# Minibinder design notes: a bacterial four-helix bundle protein

The most distinctive residue of this site is a tryptophan on a target helix, a broad aromatic surface in a neighborhood that also offers lysine, histidine, alanine and proline. The target is a four-helix bundle protein from bacteria, and the sequence below may be one domain of it. The binder is an 82-residue helical minibinder. All structures here were modelled, and whether a substitution helped, hurt or made no difference was likewise computed; nothing was measured.

Target: MFIAYEIAKELIVSLRPIVPAIKRHDADLADQLRRAAQSVLLNLGEGKKFANGNRRKHYEIAQGSANEVKAALDAAEAWGWLEVRGAEWALVDRLLAVLWKLTHAPSIQQLAPRKRP

Starting binder: NSSFEEAREKLEENKETIDYFKSSPEFDPADVDALAAAYDEFKRIFDEAGGDPRAVDEGLLNYLDAVFAFVANVERKLAAAQ

Co-folded model of the target and the binder:
């Protein structure tokens, strides 16, 4: 999914000033945020490479990592380490919405008998 | 390109299944027509893309929305019919 990959890249760009701002207060949270954001992008890249059934699993991992990005941002905001919300909040929410569709889309084949005689 | 070919195969499977729905009295023709219209639009975008994944992504998301709606409508109507 190219749209999700581009959103993940923009999210990382938006986190450039956020990660150091968090690191001044909590280096472990900053590192967790950085790794989670990178994990989203890497799993979206891996899902594009595989032609077999592993694409959905990579989308699910990317979704979990995107939720971790949001949780880390929520924590930093709750501690008062972030003054004003920037583009990162809208980007992670948009990414989660796309990933939810990719991981939850039903199959219309489930409503039809396969290969009726 | 392998991702493109996999998508083409899935499109063919979806077409066959939609054709089954069109011929089946169990499904509301309005629901099937809406799904078929969304499929036809996505197929057009896919065929015009020439393997460019950027060109097809929004069309795919729109088609998935139509799939979500179709399944929900069928399930709702089955529950009402019991």
């Amino acid at each position: 999914m190219f749209i999700a990959y581009e959103i993940a890249k923009e999210l990382i760009v938006s986190l450039r000033p956020i990660v150091p701002a968090i690191k001044r207060h909590d280096a472990d949270l900053a590192d967790q945020l950085r790794r989670a954001a990178q994990s989203v992008l890497l799993n979206l890249g891996e899902g594009k490479k595989f032609a077999n059934g592993n694409r959905r699993k990579h989308y699910e991992i990317a979704q979990g990592s995107a939720n971790e990005v949001k949780a880390a941002l929520d924590a930093a905001e709750a501690w008062g380490w972030l003054e004003v919300r920037g583009a990162e909040w809208a980007l992670v929410d948009r990414l989660l919405a796309v990933l939810w569709k990719l991981t939850h889309a039903p199959s219309i084949q489930q409503l039809a008998p396969r290969k009726r005689p | 390109n392998s991702s493109f070919e996999e998508a083409r195969e899935k499109l063919e499977e979806n077409k066959e299944t939609i054709d089954y729905f069109k011929s089946s009295p169990e499904f509301d023709p309005a629901d099937v027509d809406a799904l078929a219209a969304a499929y036809d639009e996505f197929k057009r975008i896919f065929d015009e893309a020439g393997g460019d994944p950027r060109a097809v992504d929004e069309g795919l998301l729109n088609y998935l929305d139509a799939v979500f709606a179709f399944v929900a409508n069928v399930e709702r109507k089955l529950a009402a019919a019991q």

In the starting model, binder Phe68 covered target Trp100 along with Lys101, His104, Ala105 and Pro106. Beside it, binder Asp65 formed a salt bridge with target Lys101. Elsewhere on binder helix 3, Asp57 hydrogen-bonded to the backbone of target Phe2 and Ile3, near the target's N-terminus. Binder helix 1 ran along another part of the site, where Asn14, Thr17, Ile18 and Phe21 met target Ile108, Tyr20 met Ala112 and Pro113, and Glu6 paired with Arg55.

Each step below was compared with the current lead, which at first was the starting design. A substitution was carried forward only if its design became the new lead.

## 1. Leu60 to Phe, Asp65 to Val, Phe68 to Val

This step changed three helix 3 residues together. Leu60 to Phe, Asp65 to Val and Phe68 to Val were predicted to leave the binder's hold on the target far looser than in the current lead, which stayed in place. Before the change, Leu60 only grazed target Met1, Asp65 paired with Lys101, and Phe68 covered the Trp100 surface. Afterward the model settled on no reliable placement, so the new contacts could not be read. A likely contributor was the loss of both a negative charge facing Lys101 and an aromatic ring facing Trp100, though the three effects could not be separated.

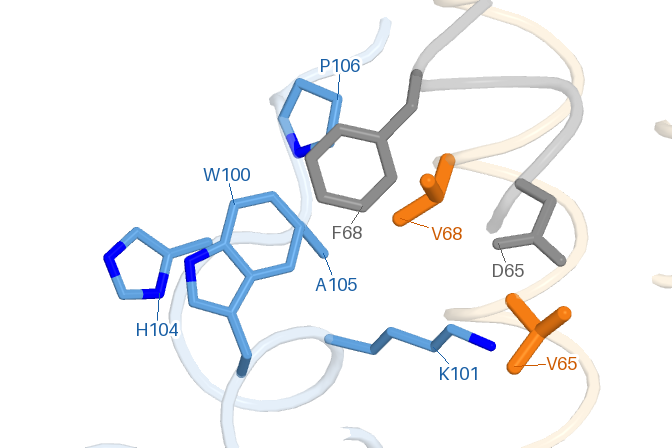
Binder substitutions Phe68 to Val and Asp65 to Val near target Trp100, Lys101, His104, Ala105 and Pro106, with the old side chains in gray, the new ones in orange and the target's residues in blue. In every panel, a dashed line is a polar contact in that particular model; the discussion ignores those that don't recur across predictions.

## 2. Asn14 to Gln, Phe68 to Tyr, Val71 to His

In the variant carrying Asn14 to Gln, Phe68 to Tyr and Val71 to His, the bond with the target was predicted to be far weaker than in the current lead, which was kept. On paper the contacts looked richer. Gln14 still touched target Ile108 and added a hydrogen bond to Gln109. Tyr68 hydrogen-bonded to the backbone of His104 and Ala105, but no longer packed against Lys101 or His104. His71 kept Pro106, reached Ile108 and Leu111, and hydrogen-bonded to the backbone of Ser107. Binder Leu64 lost Ala105. Perhaps the added polar groups cost more in a largely nonpolar area than their hydrogen bonds returned, but the step did not show which substitution did the harm.

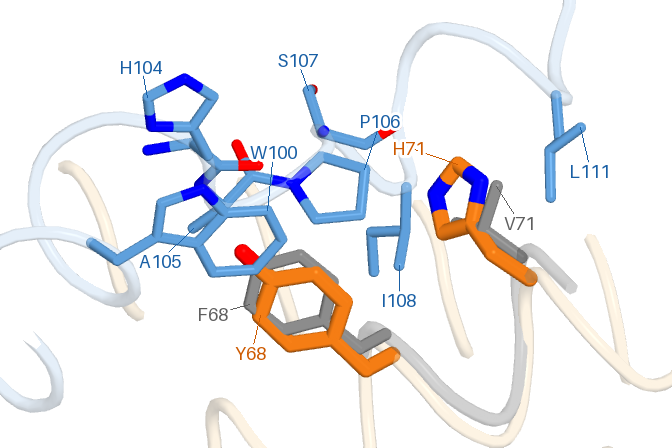
Binder substitutions Phe68 to Tyr and Val71 to His, with target Trp100, His104, Ala105, Pro106, Ser107, Ile108 and Leu111.

## 3. Thr17 to Tyr, Phe27 to Ile, Leu61 to Trp

With Thr17 to Tyr, Phe27 to Ile and Leu61 to Trp applied, contact with the target was expected to weaken greatly, and the current lead stayed. Thr17, on helix 1, had rested on target Ile108 and hydrogen-bonded to Gln109. Phe27, in a loop, had come only marginally near Leu111, while Leu61, on helix 3, had sat against Met1 and Val98. The model gave no trustworthy placement for the new side chains. Two of them were much bulkier than the originals, so crowding was possible, but the contacts could not confirm it.

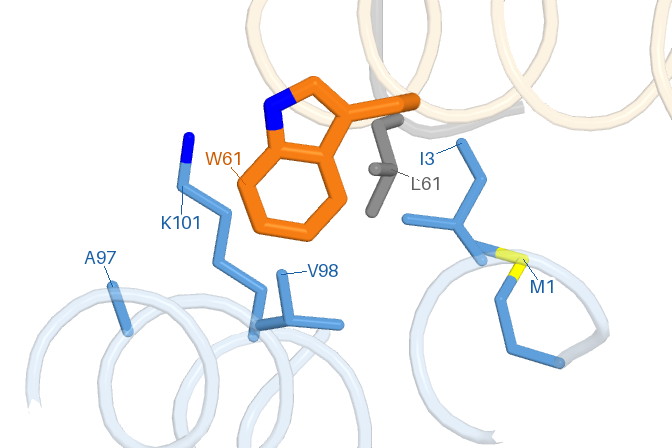
Binder substitution Leu61 to Trp, with target Met1, Ile3, Ala97, Val98 and Lys101.

## 4. Thr17 to His

With Thr17 to His in place, the target was predicted to be engaged far better than by the current lead, and this design became the new lead. His17 gave up threonine's hydrogen bond to target Gln109, but packed against Gln109 and Ala112 as well as Ile108. Other contacts shifted too. Binder Ser3 gained a hydrogen bond to the backbone of Phe2, and Glu6 now lay against Arg55 and hydrogen-bonded to Tyr59. Glu13 lost its backbone hydrogen bond to Gln109, and Ile18 moved off Ile108. With gains and losses spread this widely, the contacts did not fully explain so large a predicted improvement.

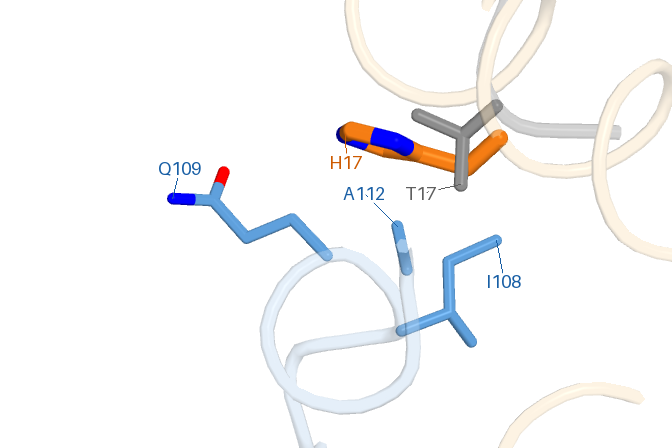
Binder substitution Thr17 to His, with target Ile108, Gln109 and Ala112.

## 5. Tyr20 to Arg

The affinity class predicted for Tyr20 to Arg was severely compromised, and the His17 design remained the current lead. Tyr20, on helix 1, had packed against target Ala112 and Pro113; Arg20 made only marginal contact with either. Binder Leu64 gained Lys101, but Val74 lost Leu111. The probable reason was that a flexible, charged side chain replaced an aromatic ring facing small, nonpolar residues.

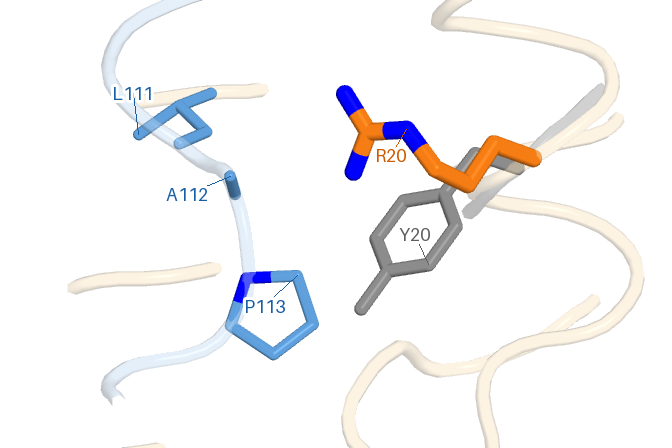
Binder substitution Tyr20 to Arg, with target Leu111, Ala112 and Pro113.

## 6. His17 to Ser, Pro53 to Glu, Leu78 to Arg

Predicted affinity after His17 to Ser, Pro53 to Glu and Leu78 to Arg stood above that of the current lead, so all three were carried forward. Ser17 kept target Ile108 but gave up Gln109 and Ala112. Glu53, on helix 3, still packed on Phe2 as proline had, though it placed a negative charge close to the target's Glu46. Arg78 came only marginally near Leu111, where Leu78 had made no steady contact. Glu13 regained its backbone hydrogen bond to Gln109. These contacts did not clearly account for the gain, and none of the three substitutions could be credited alone.

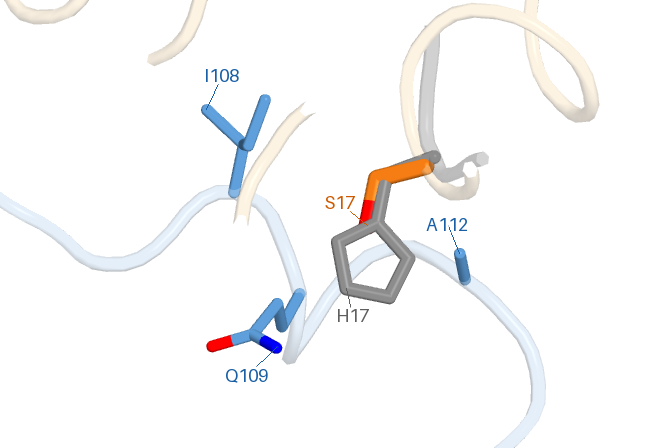
Binder substitution His17 to Ser, with target Ile108, Gln109 and Ala112.

## 7. Glu5 to Asp, Glu6 to Gln, Phe27 to Leu

Glu5 to Asp, Glu6 to Gln and Phe27 to Leu were predicted to leave the hold on the target about as it was, and the current lead was retained. Glu5 had sat at the fringe of target Lys49 and Arg55; Asp5 stayed marginally near Arg55 alone. Gln6 kept its packing on Arg55 and Tyr59 and its hydrogen bond to Tyr59. Leu27 lost the contact Phe27 had made with Leu111. Glutamine is polar enough to hydrogen-bond without a charge, which may be why position 6 changed so little.

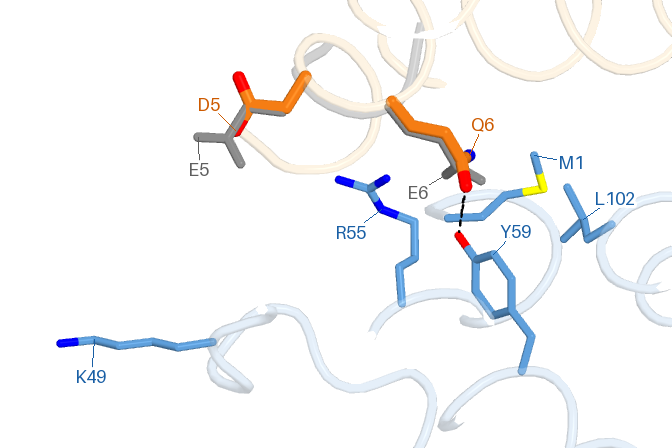
Binder substitutions Glu6 to Gln and Glu5 to Asp, with target Met1, Lys49, Arg55, Tyr59 and Leu102.

## 8. Ser3 to Leu, Glu5 to Gln, Glu13 to Leu

In the variant with Ser3 to Leu, Glu5 to Gln and Glu13 to Leu, the predicted bond with the target was far weaker than in the current lead, which stayed. Ser3 had hydrogen-bonded to the backbone of target Phe2; Leu3 only skirted Arg55. Gln5 had no steady contact. At position 13, the backbone hydrogen bond to Gln109 disappeared, leaving marginal contact. Binder Glu6 also lost Arg55 and Tyr59. Leucine's side chain cannot form the hydrogen bond serine had made, a plausible part of the loss, but the substitutions were not separated.

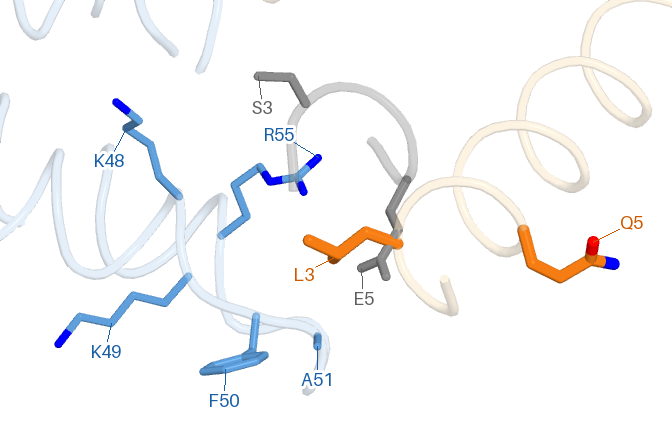
Binder substitutions Ser3 to Leu and Glu5 to Gln, with the old binder laid onto the new pose and target Lys48, Lys49, Phe50, Ala51 and Arg55.

## 9. Ser17 to Thr

With Ser17 to Thr applied, contact with the target was expected to persist essentially unchanged, and Ser17 stayed in the current lead. Thr17 kept target Ile108 and added Gln109. Binder Ser2 reached Lys48, Glu9 reached Asn52 and Leu61 reached Leu102, while Glu53 was no longer close to Glu46. Threonine is only slightly larger than serine and just as able to hydrogen-bond, which fits the small effect.

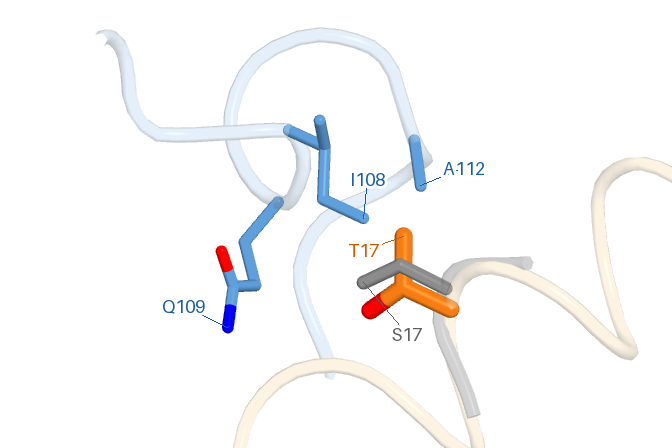
Binder substitution Ser17 to Thr, with target Ile108, Gln109 and Ala112.

## 10. Glu5 to Gln, Asp57 to Ala, Val74 to Leu

With Glu5 to Gln, Asp57 to Ala and Val74 to Leu in place, the target was predicted to be engaged far worse than by the current lead, which was kept. Asp57 had touched target Met1, Phe2 and Ile3 and hydrogen-bonded to the backbone of the latter two; Ala57 touched only Phe2. Gln5 lost its marginal contacts, whereas Leu74 still packed on Leu111. The whole pose shifted: binder Arg54 gained Met1, but Ser3 lost its hydrogen bond to Phe2, and Glu6 lost Arg55 and its hydrogen bond to Tyr59. Alanine's side chain cannot hydrogen-bond, so the change at 57 was a likely contributor, though not an isolated one.

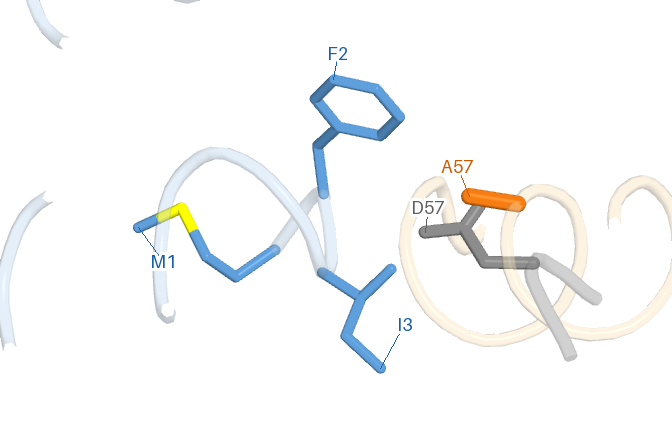
Binder substitution Asp57 to Ala, with target Met1, Phe2 and Ile3.

## 11. Glu5 to Gln, Glu53 to Lys, Glu58 to Asp

The affinity class predicted for Glu5 to Gln, Glu53 to Lys and Glu58 to Asp was essentially unaltered, and none was carried forward. Lys53 still packed on target Phe2 and removed the like charge near Glu46. Asp58, shorter than glutamate, kept only marginal contact with Ile3. Gln5 lingered at the edge of Phe50 and Arg55, and binder Asp57 lost its packing on Phe2. The repulsion at position 53 was probably mild, since removing it brought no clear overall benefit.

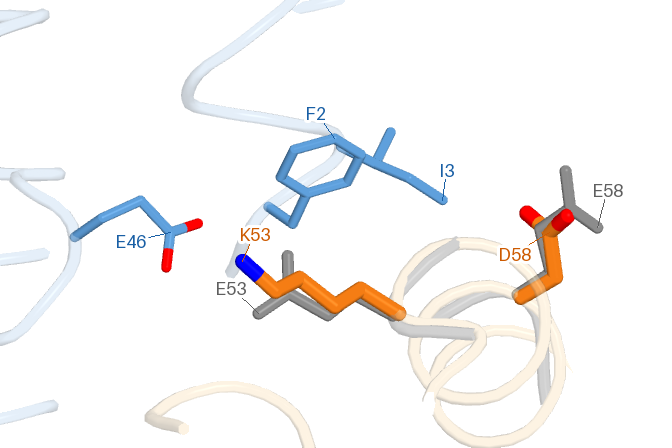
Binder substitutions Glu53 to Lys and Glu58 to Asp, with target Phe2, Ile3 and Glu46.

## 12. Glu9 to Met

Predicted affinity after Glu9 to Met stood about level with that of the current lead, which kept its glutamate. Glu9, on helix 1, had formed a salt bridge with target Arg55; Met9 packed on Asn52 instead. An ionic contact had been exchanged for a nonpolar side chain's packing, and the two appeared roughly to balance.

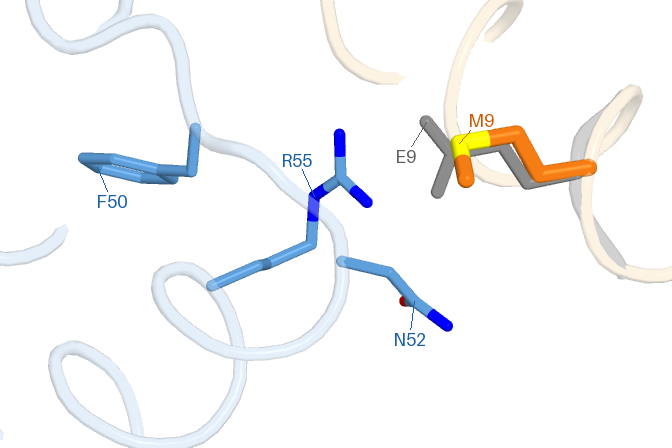
Binder substitution Glu9 to Met, with target Phe50, Asn52 and Arg55.

## 13. Ser17 to Tyr, Leu61 to Met, Phe70 to Leu

Ser17 to Tyr, Leu61 to Met and Phe70 to Leu were predicted to leave the hold on the target looser than in the current lead, which stayed. Tyr17 packed on target Ile108, Gln109 and Ala112 and hydrogen-bonded to Arg116. Met61 kept Lys101 and gained Leu102, but lost Met1 and Val98. Leu70 still met Leu111. Elsewhere, Glu13 lost its backbone hydrogen bond to Gln109, and Asp57 lost its packing on Phe2. The lost nonpolar contacts at position 61 may have mattered, but the combination left the cause open.

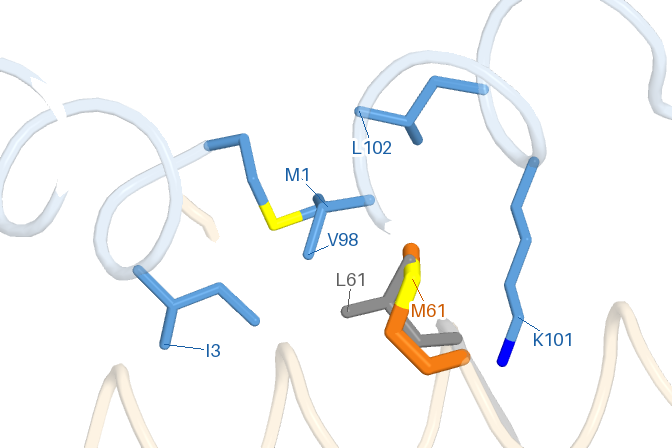
Binder substitution Leu61 to Met, with target Met1, Ile3, Val98, Lys101 and Leu102.

## 14. Tyr20 to Trp

In the Tyr20 to Trp variant, the bond with the target was predicted to be about as strong as in the current lead, and tyrosine was retained. Trp20 kept the packing on target Ala112 and added Arg116. Both side chains are large and aromatic, which probably explains why one could stand in for the other.

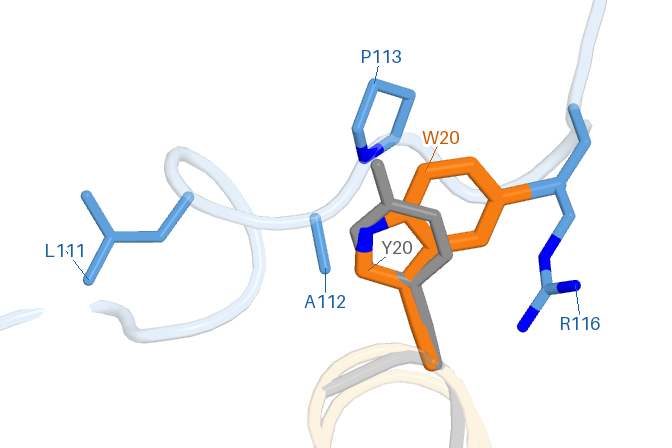
Binder substitution Tyr20 to Trp, with target Leu111, Ala112, Pro113 and Arg116.

## 15. Glu5 to Ile

With Glu5 to Ile applied, contact with the target was expected to hold about steady, and the current lead kept Glu5. Glutamate had only grazed target Lys49 and Arg55, and Ile5 only grazed Arg55. Binder Leu61 gained Leu102. Position 5 had little contact to lose, so even swapping a charge for a nonpolar side chain made little predicted difference.

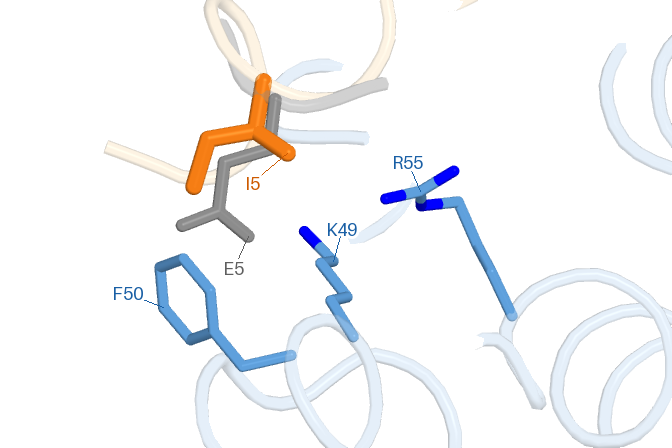
Binder substitution Glu5 to Ile, with target Lys49, Phe50 and Arg55.

## 16. Glu13 to Gln

With Glu13 to Gln in place, the target was predicted to be engaged about as well as by the current lead, which was left as it stood. The hydrogen bond from position 13 to target Gln109 came from the binder's backbone and was still present. That probably explains why removing the side chain's charge had so little effect.

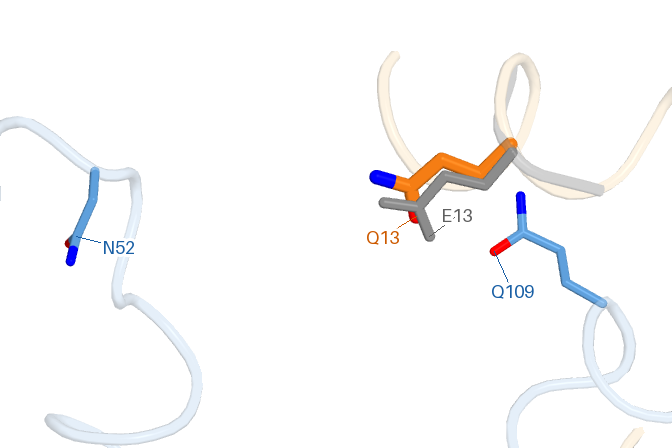
Binder substitution Glu13 to Gln, with target Asn52 and Gln109.

## 17. Asn1 to Leu, Glu9 to Ser, Asn14 to Val

The affinity class predicted for Asn1 to Leu, Glu9 to Ser and Asn14 to Val was severely compromised, and the current lead was unchanged. Leu1 lost a marginal contact with target Lys49. Ser9 gave up the salt bridge with Arg55 and touched nothing steadily. Val14 kept only a trace of Asn14's packing on Ile108, although binder Val67 gained that residue. Ser3 lost its hydrogen bond to Phe2, and Glu6 lost Arg55 and its hydrogen bond to Tyr59. Shorter side chains at 9 and 14 may have left gaps, but their shares of the loss remained unknown.

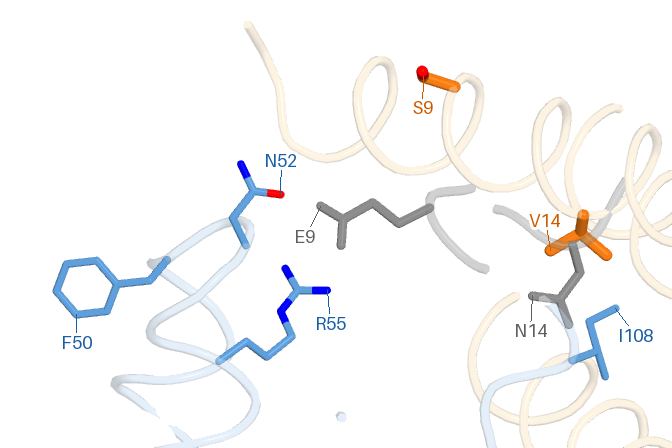
Binder substitutions Asn14 to Val and Glu9 to Ser, with target Phe50, Asn52, Arg55 and Ile108.

## 18. Ser17 to Tyr

Predicted affinity after Ser17 to Tyr, now tested alone, stood about level with that of the current lead, and serine was kept. Tyr17 packed on target Ile108, Gln109 and Ala112 and hydrogen-bonded to Gln109. Binder Leu35 and Val67 also gained Ile108, while Glu13 lost its backbone hydrogen bond to Gln109. The larger aromatic surface may have been offset by that loss.

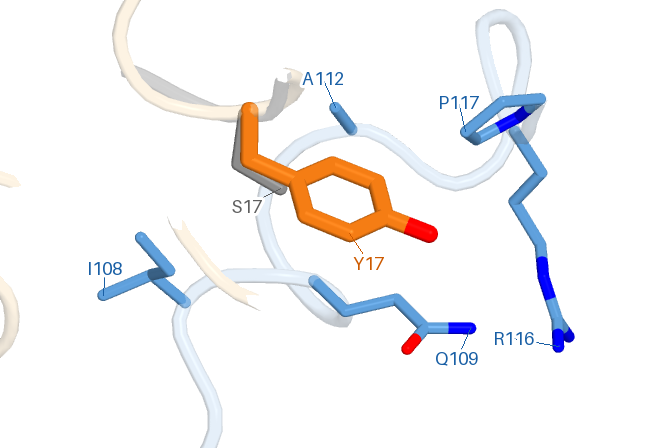
Binder substitution Ser17 to Tyr, with target Ile108, Gln109, Ala112, Arg116 and Pro117.

## 19. Glu5 to Gln

Glu5 to Gln, tested alone, was predicted to leave the hold on the target about as it was, so Glu5 remained. Gln5 stayed marginally near target Arg55 and lost its slight contact with Lys49. As the side chain sat at the fringe, its charge probably counted for little.

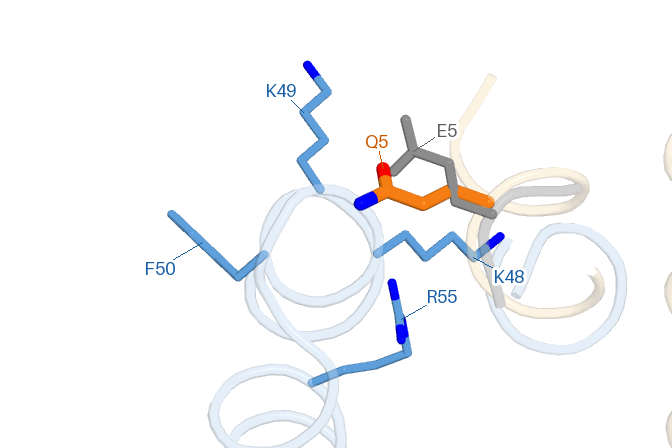
Binder substitution Glu5 to Gln, with target Lys48, Lys49, Phe50 and Arg55.

## The overall best design

The overall best was the design from step 6, which differed from the starting binder by Thr17 to Ser, Pro53 to Glu and Leu78 to Arg. It was predicted to bind far better than the start, and its interface was modelled with confidence.

Final binder: NSSFEEAREKLEENKESIDYFKSSPEFDPADVDALAAAYDEFKRIFDEAGGDERAVDEGLLNYLDAVFAFVANVERKRAAAQ

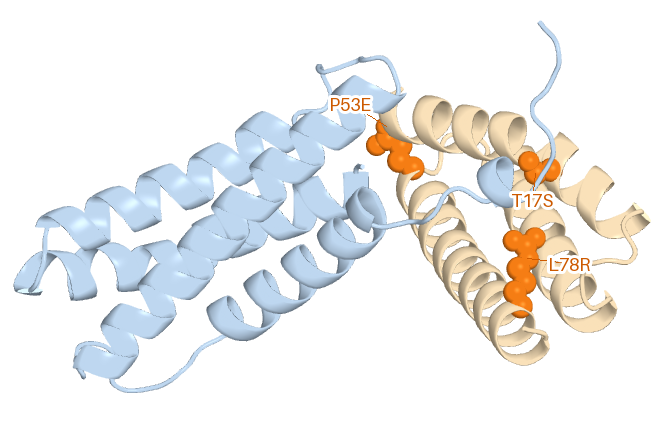
The whole final complex, with the target in pale blue, the binder in pale orange, and the side chains that differ from the start as orange spheres.

## What this target wants from a binder

The clearest single lesson was at position 20. The predictions favored a large aromatic side chain there, facing target Ala112: Tyr and Trp were about equal, while Arg was far worse.

Around target Trp100, they favored keeping Phe68, with Asp65 facing Lys101. Both steps that altered Phe68 fared far worse, but each carried other substitutions, so the case is strong rather than proven. The same caution applies to Asp57 and Ser3, whose side chains hydrogen-bonded to the backbone near the target's N-terminus. Replacing either with a nonpolar residue came with a large predicted loss, always in company. Leu61 also looked worth keeping against Met1 and Val98, since both steps that changed it did worse.

Position 17 depended on context. His was far better than Thr in the starting design, yet Ser, Thr and Tyr were about equal in the later lead, so extra contact there did not reliably add predicted affinity. Position 9 accepted Met in place of Glu, while Ser appeared only in a failing combination. Position 5 was permissive, and position 13 tolerated Gln, which preserved its backbone hydrogen bond.

The predictions therefore favored aromatic side chains at 20 and 68, hydrogen-bonding ones at 3 and 57, a negative charge at 65 and a nonpolar residue at 61. They advised against placing a charged, flexible side chain at 20, and against counting new hydrogen bonds as gains when nonpolar packing is disturbed to make them.